Engineer: What is the target?

Analyst: A DUF5680 domain-containing protein from Oerskovia, possibly just one domain of it. The site spans helices and nearby loops, mixing nonpolar patches with acidic side chains. All structures and binding effects here are computed predictions, not measurements.

Engineer: The target sequence is MLADDAYAFLTRARARTYAAGEGKTTAILAGSVQYEFAEGPWLYRDVYYIGNGIFPGIEVVHHDGVPVWSVSYSGDFSSMSEGQADLMLQPALVEHAATTRTHESVDADYGAFRYTCRGEGTRDAFLGREEITADGEVVYWLQYAGGFIG

The starting design, a 94-residue minibinder, is SGEAQIAAVLIFIHTLIAKKLPPTEEQKEELRELKDEFLDGEIDKDEFAEELFDIMEEVNEDAAEKLKEIYDEIVEDPDLMLEKADEMDEIVEQ

Computed backbone of the complex, before any changes:
């Protein structure tokens, strides 16, 4: 039940931050980018650095002020422009917000490009890799690991 | 598929407007409701596009016209979508 509630909240938080651009707050870590979303006892925070098309970061879900779920990631879109990377990532992150970058797998064919996420493990402890392929070439990848920490 | 490809472009354009133009709080709510209807399957991509561009005209008529022209080109030739990504981004940055 709490695990289902955390994932339901995560889906809403990602939709508000990824797709709507809401919730940018002053970053706790100097030089990073930070997004937050709060709803009742829940707080979502995504903090990342970005440079040269490389972006390491972490998403954390808190319940009653206590961190309970996280995913750490590092992605690489250095072979593309930032606009191209956004175009290719946004549909998948919006359409599969509850499952991408978790223990589950996603395979979404958008024609000009294909988004895949291959997760392993369980809700409690998972790892994986997402990729975007265009013209048979991997043009973007991100590796991640996470799970419940509380 | 070509339908999924067009949906991807529309989601991208929706995101650009929501993040960068920016809309009023009331317009943001309209955009969220429209996206939810599309993702829930209550409307198809053609209905989504029509209403999206109607909202965009209220937000910024010039940007809406330019983005619509690019969207129409992509509908005719979906292979253009990756080439046009930066141009669409630049339209909303101005």
């Amino acid at each position: 039940m709490l695990a289902d509630d955390a994932y339901a909240f995560l889906t809403r938080a990602r939709a508000r931050t990824y797709a709507a651009g809401e919730g940018k707050t002053t970053a706790i870590l100097a030089g990073s980018v930070q997004y937050e979303f709060a709803e009742g006892p829940w707080l979502y925070r995504d903090v990342y650095y970005i440079g040269n098309g490389i972006f390491p970061g972490i998403e954390v879900v808190h319940h009653d002020g206590v961190p309970v779920w996280s995913v750490s990631y590092s992605g690489d879109f250095s072979s593309m422009s930032e606009g191209q990377a956004d175009l290719m990532l946004q549909p998948a992150l919006v359409e599969h917000a509850a499952t991408t970058r978790t223990h589950e797998s996603v395979d979404a064919d958008y024609g000009a490009f294909r988004y895949t996420c291959r997760g392993e493990g369980t809700r409690d402890a998972f790892l994986g890799r997402e990729e975007i392929t265009a013209d048979g070439e991997v043009v973007y990848w991100l590796q991640y690991a996470g799970g419940f920490i509380g | 598929s070509g339908e999924a490809q067009i949906a991807a472009v529309l989601i991208f354009i929706h995101t650009l407007i929501a993040k960068k133009l920016p809309p009023t709080e009331e317009q943001k709510e309209e955009l969220r409701e429209l996206k939810d209807e599309f993702l829930d399957g209550e409307i198809d991509k053609d209905e989504f596009a029509e209403e999206l561009f109607d909202i965009m005209e209220e937000v910024n008529e010039d940007a809406a016209e330019k983005l619509k022209e690019i969207y129409d080109e992509i509908v005719e030739d979906p292979d253009l979508m990756l080439e046009k990504a930066d141009e669409m981004d630049e339209i909303v940055e101005q």

How does it sit?

Analyst: Binder helix 1 runs from target Tyr110 past Pro91 to Ala20. Helix 2 reaches target Glu22 and Val94, and helix 5 covers target Leu87 and Met88. Each mutant is compared with the working design, the best so far.

Engineer: What do S1A and L82M do?

Analyst: The pair is predicted to be neutral and is not kept. Ser1, in a loop, only grazed the target, and alanine makes no lasting contact. In helix 5, Met82 preserves leucine's nonpolar contact with target Met88 and adds Gln84.

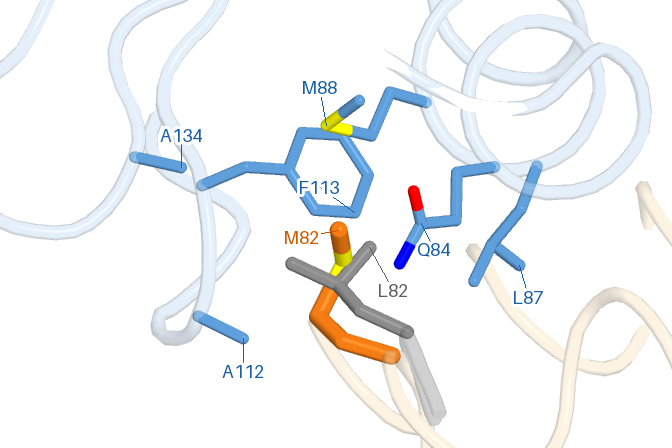
L82M near target Gln84 and Met88, with the old side chain gray, the new one orange and target residues blue. Only one of the repeated predictions is pictured each time, with dashes for its possible hydrogen bonds; the text follows the consensus of the predictions, so the two can differ.

Engineer: And Q5M with D86L?

Analyst: This mutant is predicted to be deleterious. Gln5 lay against target Tyr110, Gly111 and Ala112; methionine retains only Tyr110. Leucine at 86 cannot make aspartate's hydrogen bonds to target Ser81 and the Gly83 backbone. The binder shifts, and Ile11 leaves target Pro91 and Val94.

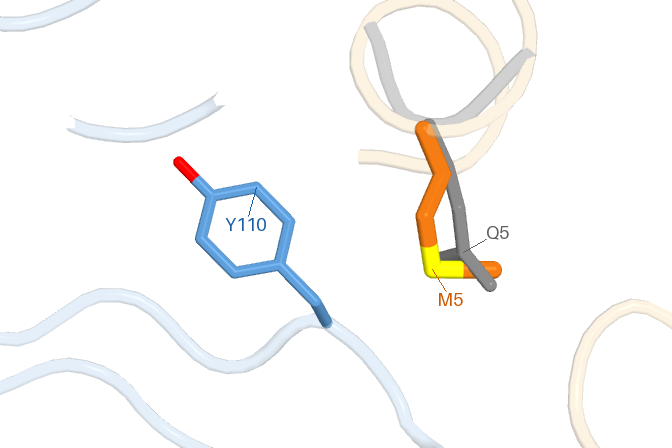
Q5M beside target Tyr110, with the old binder overlaid on the new pose.

Engineer: What about K19Q and P78R?

Analyst: They are predicted to be strongly deleterious, leaving no reliable binding arrangement. Lys19 had hydrogen-bonded to the target's Tyr18 backbone, while Pro78 in helix 5 had no stable contact. Either replacement could be responsible.

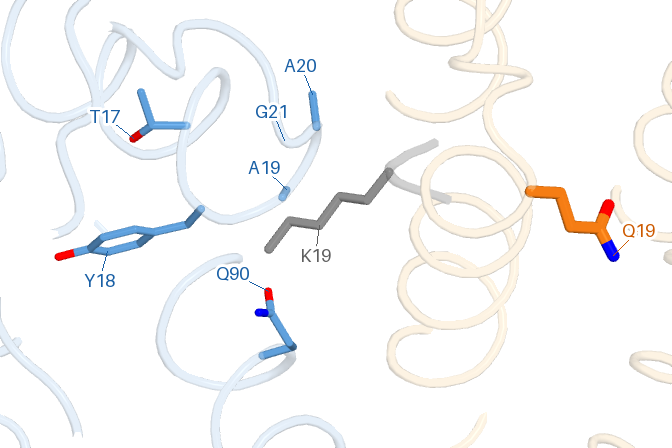
K19Q near target Tyr18 and Gly21, with the mutant overlaid on the earlier pose.

Engineer: F12L together with A18N?

Analyst: That is predicted to be deleterious, and the binder's placement becomes uncertain. Phe12 rested on target Asp86 and Leu87, and Ala18 on target Ala20. A smaller side chain at 12 or a polar one at 18 may fit less well.

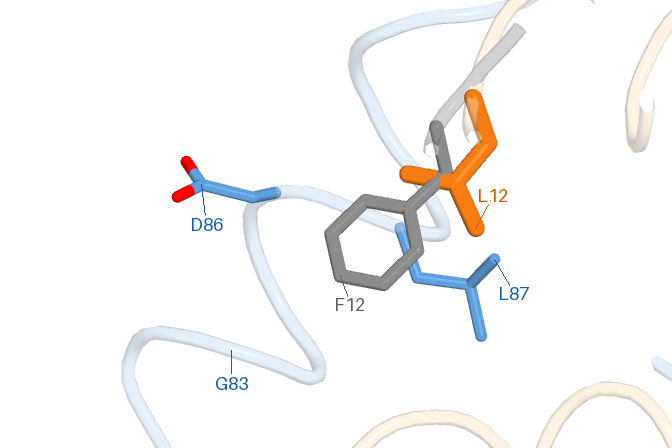
F12L beside target Asp86 and Leu87.

Engineer: What does D89V do?

Analyst: It is predicted to be beneficial and enters the working design. Asp89 in helix 5 had no steady partner, and valine merely brushes target Gly83. Removing negative charge near target Asp86 may help. Binder Thr15 also gains a hydrogen bond to the target's Ala19 backbone.

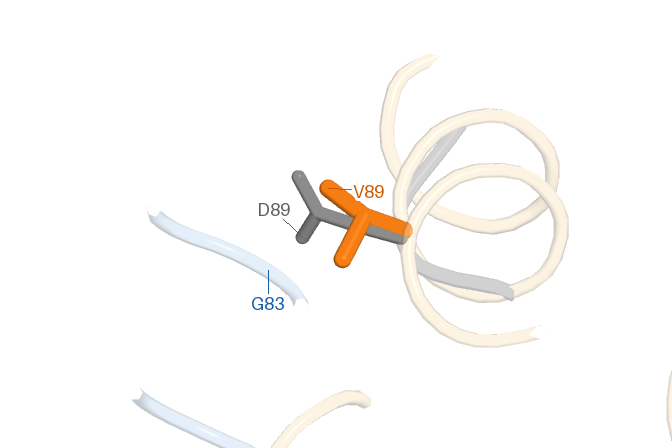
D89V beside target Gly83.

Engineer: How about Q5D and K19R?

Analyst: Together they are predicted to be neutral, so neither stays. Asp5 trades contact with target Tyr110 and Gly111 for a hydrogen bond to the Ala112 backbone. Arg19 gives up target Ala20 but bonds to the Tyr18 backbone. Gains and losses may cancel.

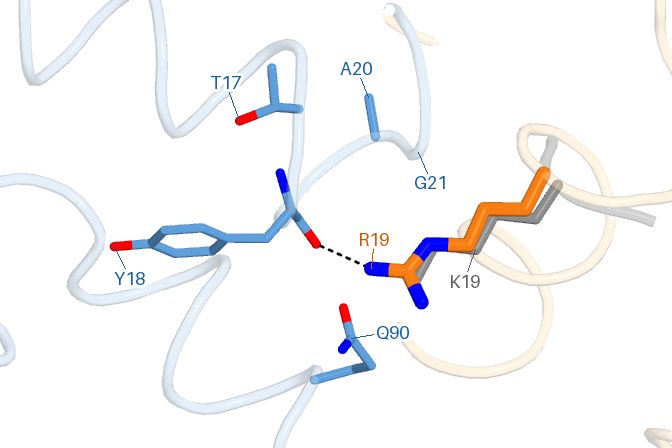
K19R near target Tyr18 and Gly21.

Engineer: And F12L with L39E?

Analyst: The combination is predicted to be deleterious. Leu12 leaves target Asp86 and contacts Leu87, Met88 and Pro91. In helix 2, Glu39 keeps target Val94 but loses Glu95, whose charge may repel it. Both mutants containing Leu12 fare worse, though neither isolates it.

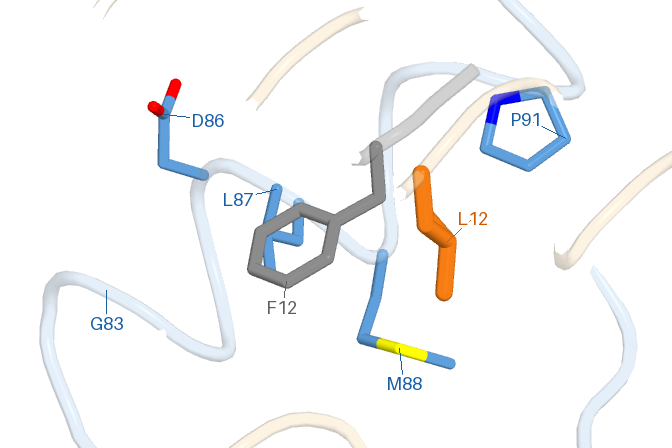
F12L among target Asp86, Leu87, Met88 and Pro91.

Engineer: What happens with R32M and A85S?

Analyst: These are predicted to be deleterious. Met32 in helix 2 touches target Ala20 and escapes the like charge of Arg16, but forfeits arginine's salt bridge to Glu22. Ser85 loses target Gln84 and puts a hydroxyl against nonpolar Leu87, plausibly a poorer match than alanine.

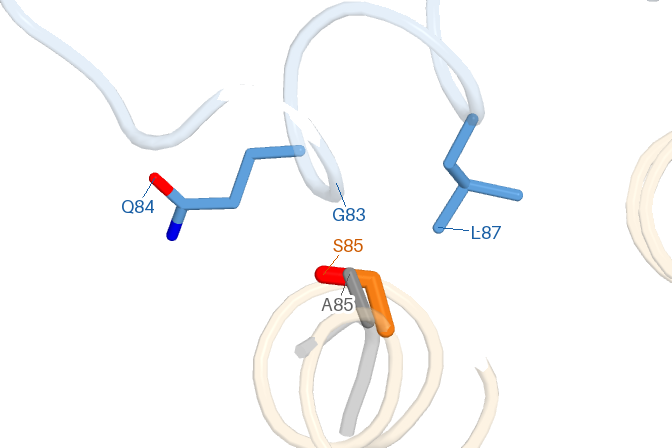
A85S near target Gln84 and Leu87.

Engineer: A4K plus A18I?

Analyst: This pair is predicted to be beneficial, and both are carried forward. Lys4 keeps alanine's contact with target Tyr110 and reaches Glu95 to form a salt bridge. Ala18 only skimmed target Ala20, whereas the larger isoleucine rests against Glu22. Either could contribute.

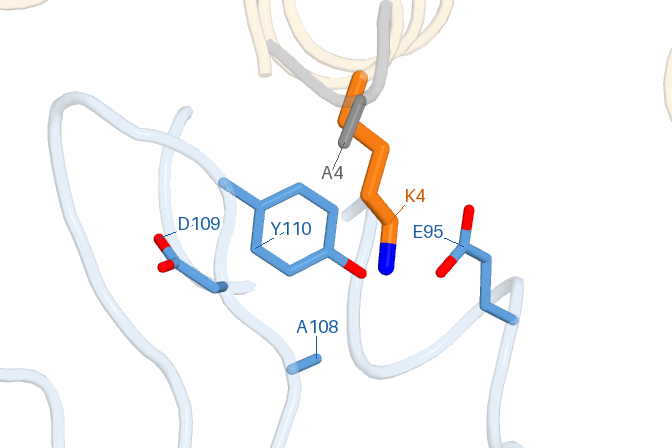
A4K beside target Glu95 and Tyr110.

Engineer: What about M81F?

Analyst: It is predicted to be neutral and is left out. Phenylalanine covers the same nonpolar patch as methionine, target Leu87, Ala112 and Phe113, which apparently accepts either shape. Elsewhere, Lys4 loses its salt bridge.

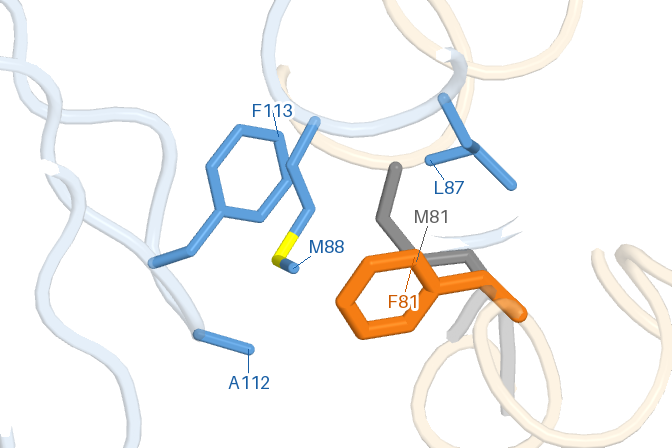
M81F against target Leu87, Ala112 and Phe113.

Engineer: And K4Y with A85Q?

Analyst: This mutant is predicted to be severely deleterious, with no dependable model of the complex. Tyrosine lacks the charge that paired Lys4 with target Glu95, and glutamine may be too large where Ala85 met target Gln84 and Leu87.

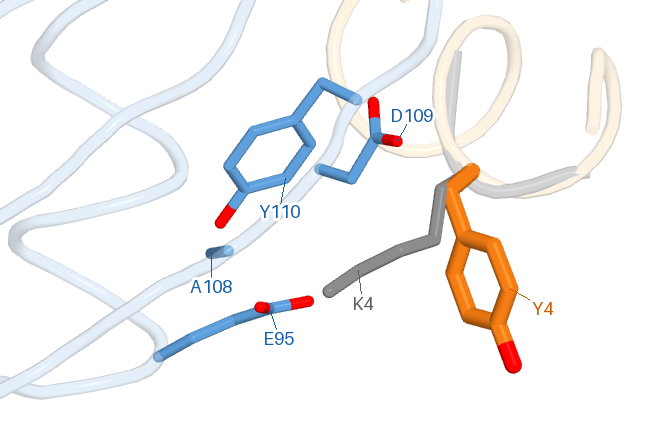
K4Y near target Glu95 and Tyr110, with the mutant overlaid on the earlier pose.

Engineer: How do Q5L and K35W fare?

Analyst: They are predicted to be deleterious. Leu5 loses glutamine's hydrogen bond to the target's Ala112 backbone. In helix 2, Trp35 moves lysine's backbone hydrogen bond from target Ala19 to Ala15 and covers Ala19 and Ala20. Its bulk may disturb the fit, since helix 5 loses contacts with target Ala112 and Leu87.

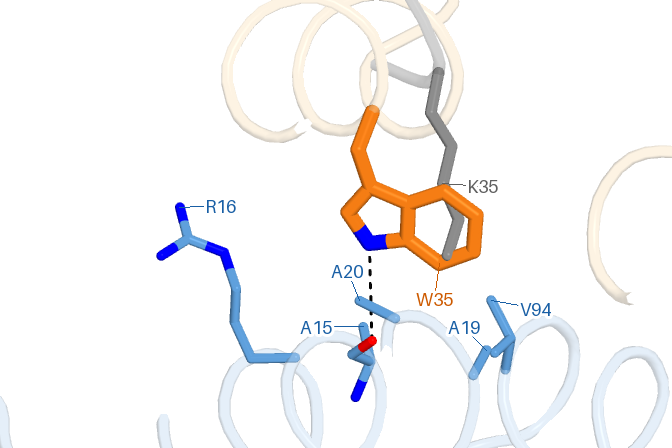
K35W among target Ala15, Ala19, Ala20 and Val94.

Engineer: K4L and K35Q?

Analyst: Replacing both lysines is predicted to be deleterious. Leu4 still touches target Tyr110 but cannot form the salt bridge to Glu95. Gln35 loses the hydrogen bond to the target's Ala19 backbone and only grazes Val94. Either loss could matter.

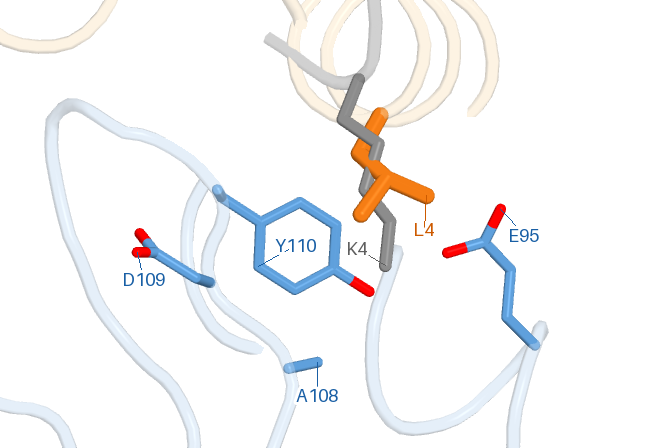
K4L beside target Glu95 and Tyr110.

Engineer: What about L82Q with A85M?

Analyst: They are predicted to be strongly deleterious, and no trustworthy placement emerges. Leu82 sat against target Met88 and Ala112, a nonpolar setting that may not suit glutamine. Methionine may crowd the space Ala85 occupied beside target Leu87.

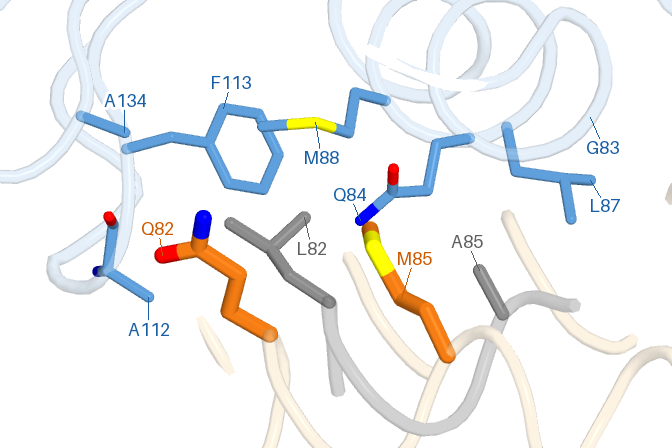
L82Q and A85M near target Gln84, Leu87 and Met88.

Engineer: And T15N with K19Q?

Analyst: This mutant is predicted to be beneficial and becomes the working design. Asn15 preserves threonine's hydrogen bonds to target Gln90 and the Ala19 backbone, and adds contact with Gly21. Gln19 touches target Gly21 as lysine did. So Gln19 is acceptable here, despite its earlier showing alongside P78R.

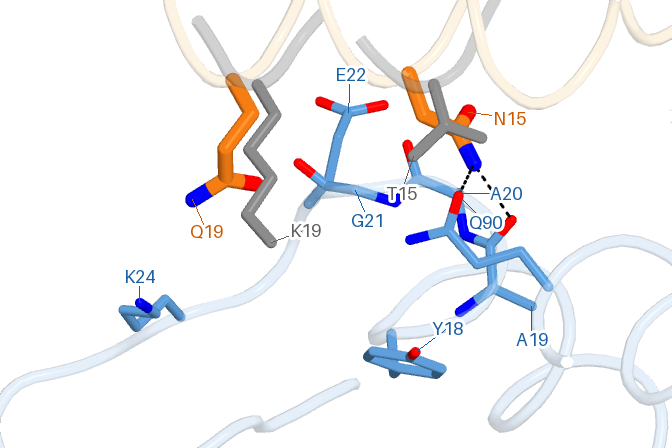
T15N and K19Q near target Ala19, Gly21 and Gln90.

Engineer: What does F12Y do?

Analyst: It is predicted to be neutral, so phenylalanine stays. The ring remains on target Asp86 and Leu87, and the hydroxyl can account for a new hydrogen bond to the Gly83 backbone. That may only repay the cost of shedding water.

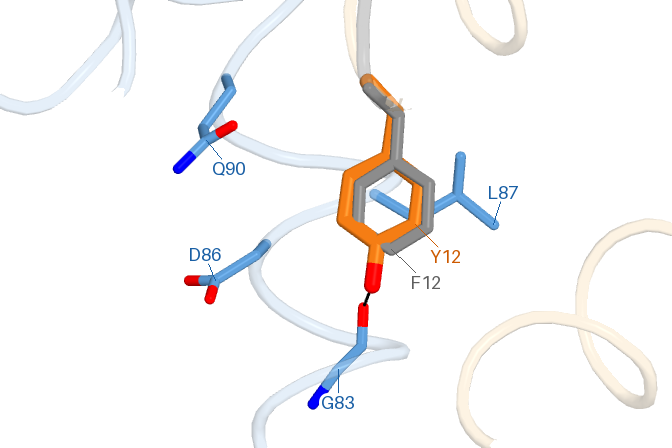
F12Y near target Gly83, Asp86 and Leu87.

Engineer: And N15L?

Analyst: That replacement is predicted to be deleterious. Leucine contacts target Asp86 and Gln90 but loses Ala20, Gly21 and both of asparagine's hydrogen bonds. As the sole change, it suggests this position needs a polar side chain.

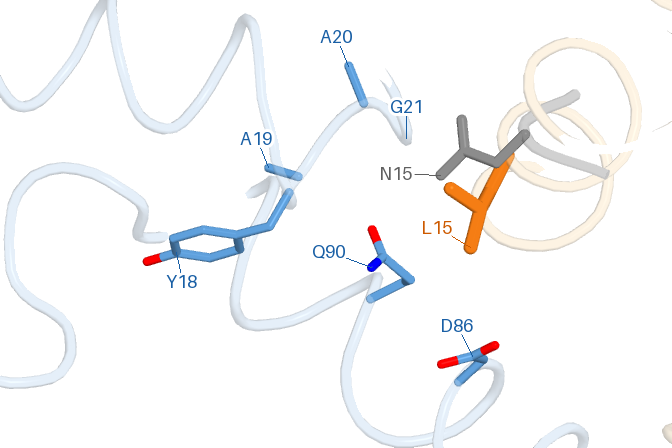
N15L near target Ala19, Asp86 and Gln90.

Engineer: What about Q5A and P78E?

Analyst: The pair is predicted to be beneficial and is kept. Gln5 lay against target Tyr110 and Gly111, while alanine just brushes Tyr110. Glu78 grazes target Ala112 as proline did. The contacts do not explain the gain, though both new residues generally favor helices.

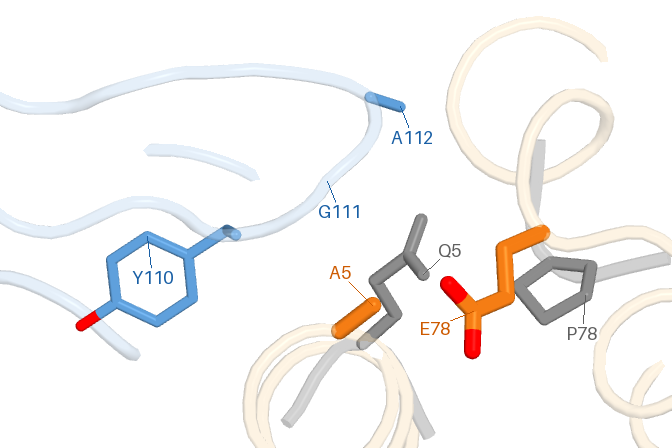
Q5A and P78E near target Tyr110, Gly111 and Ala112.

Engineer: Which design is best overall?

Analyst: That one, carrying A4K, Q5A, T15N, A18I, K19Q, P78E and D89V. It is predicted to be far better than the start, with a confidently modelled interface. Its sequence is SGEKAIAAVLIFIHNLIIQKLPPTEEQKEELRELKDEFLDGEIDKDEFAEELFDIMEEVNEDAAEKLKEIYDEIVEDEDLMLEKADEMVEIVEQ

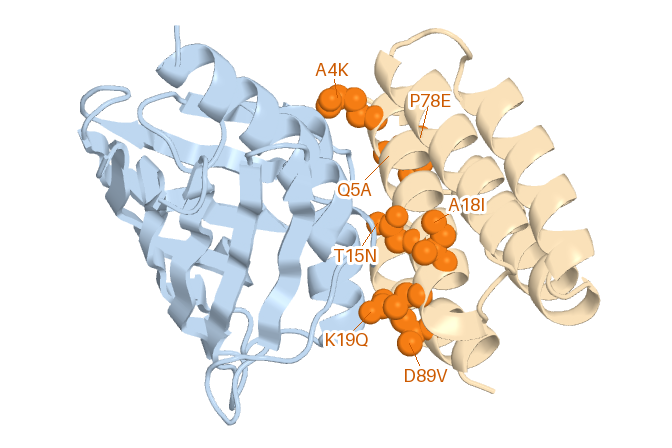
The final complex, with the target pale blue, the binder pale orange and side chains differing from the start as orange spheres.

Engineer: So what does this target want from a binder?

Analyst: The predictions favor nonpolar contacts bordered by well-placed polar ones. Binder Ala8, Ile11 and Leu39 cover target Pro91 and Val94, while an aromatic ring at 12, methionine or phenylalanine at 81, and leucine or methionine at 82 cover the patch around target Leu87 and Met88. Lys4 and Arg32 supply positive charge for target Glu95 and Glu22. Asn15 hydrogen-bonds to target Gln90 and the Ala19 backbone, and binder Asp86 to target Ser81.

The clearest thing to avoid is leucine at 15. With less certainty, because those replacements came in pairs, the predictions also favor keeping Ala85 small, retaining Lys35, both salt bridges and binder Asp86, and avoiding acidic side chains at 39 and 89.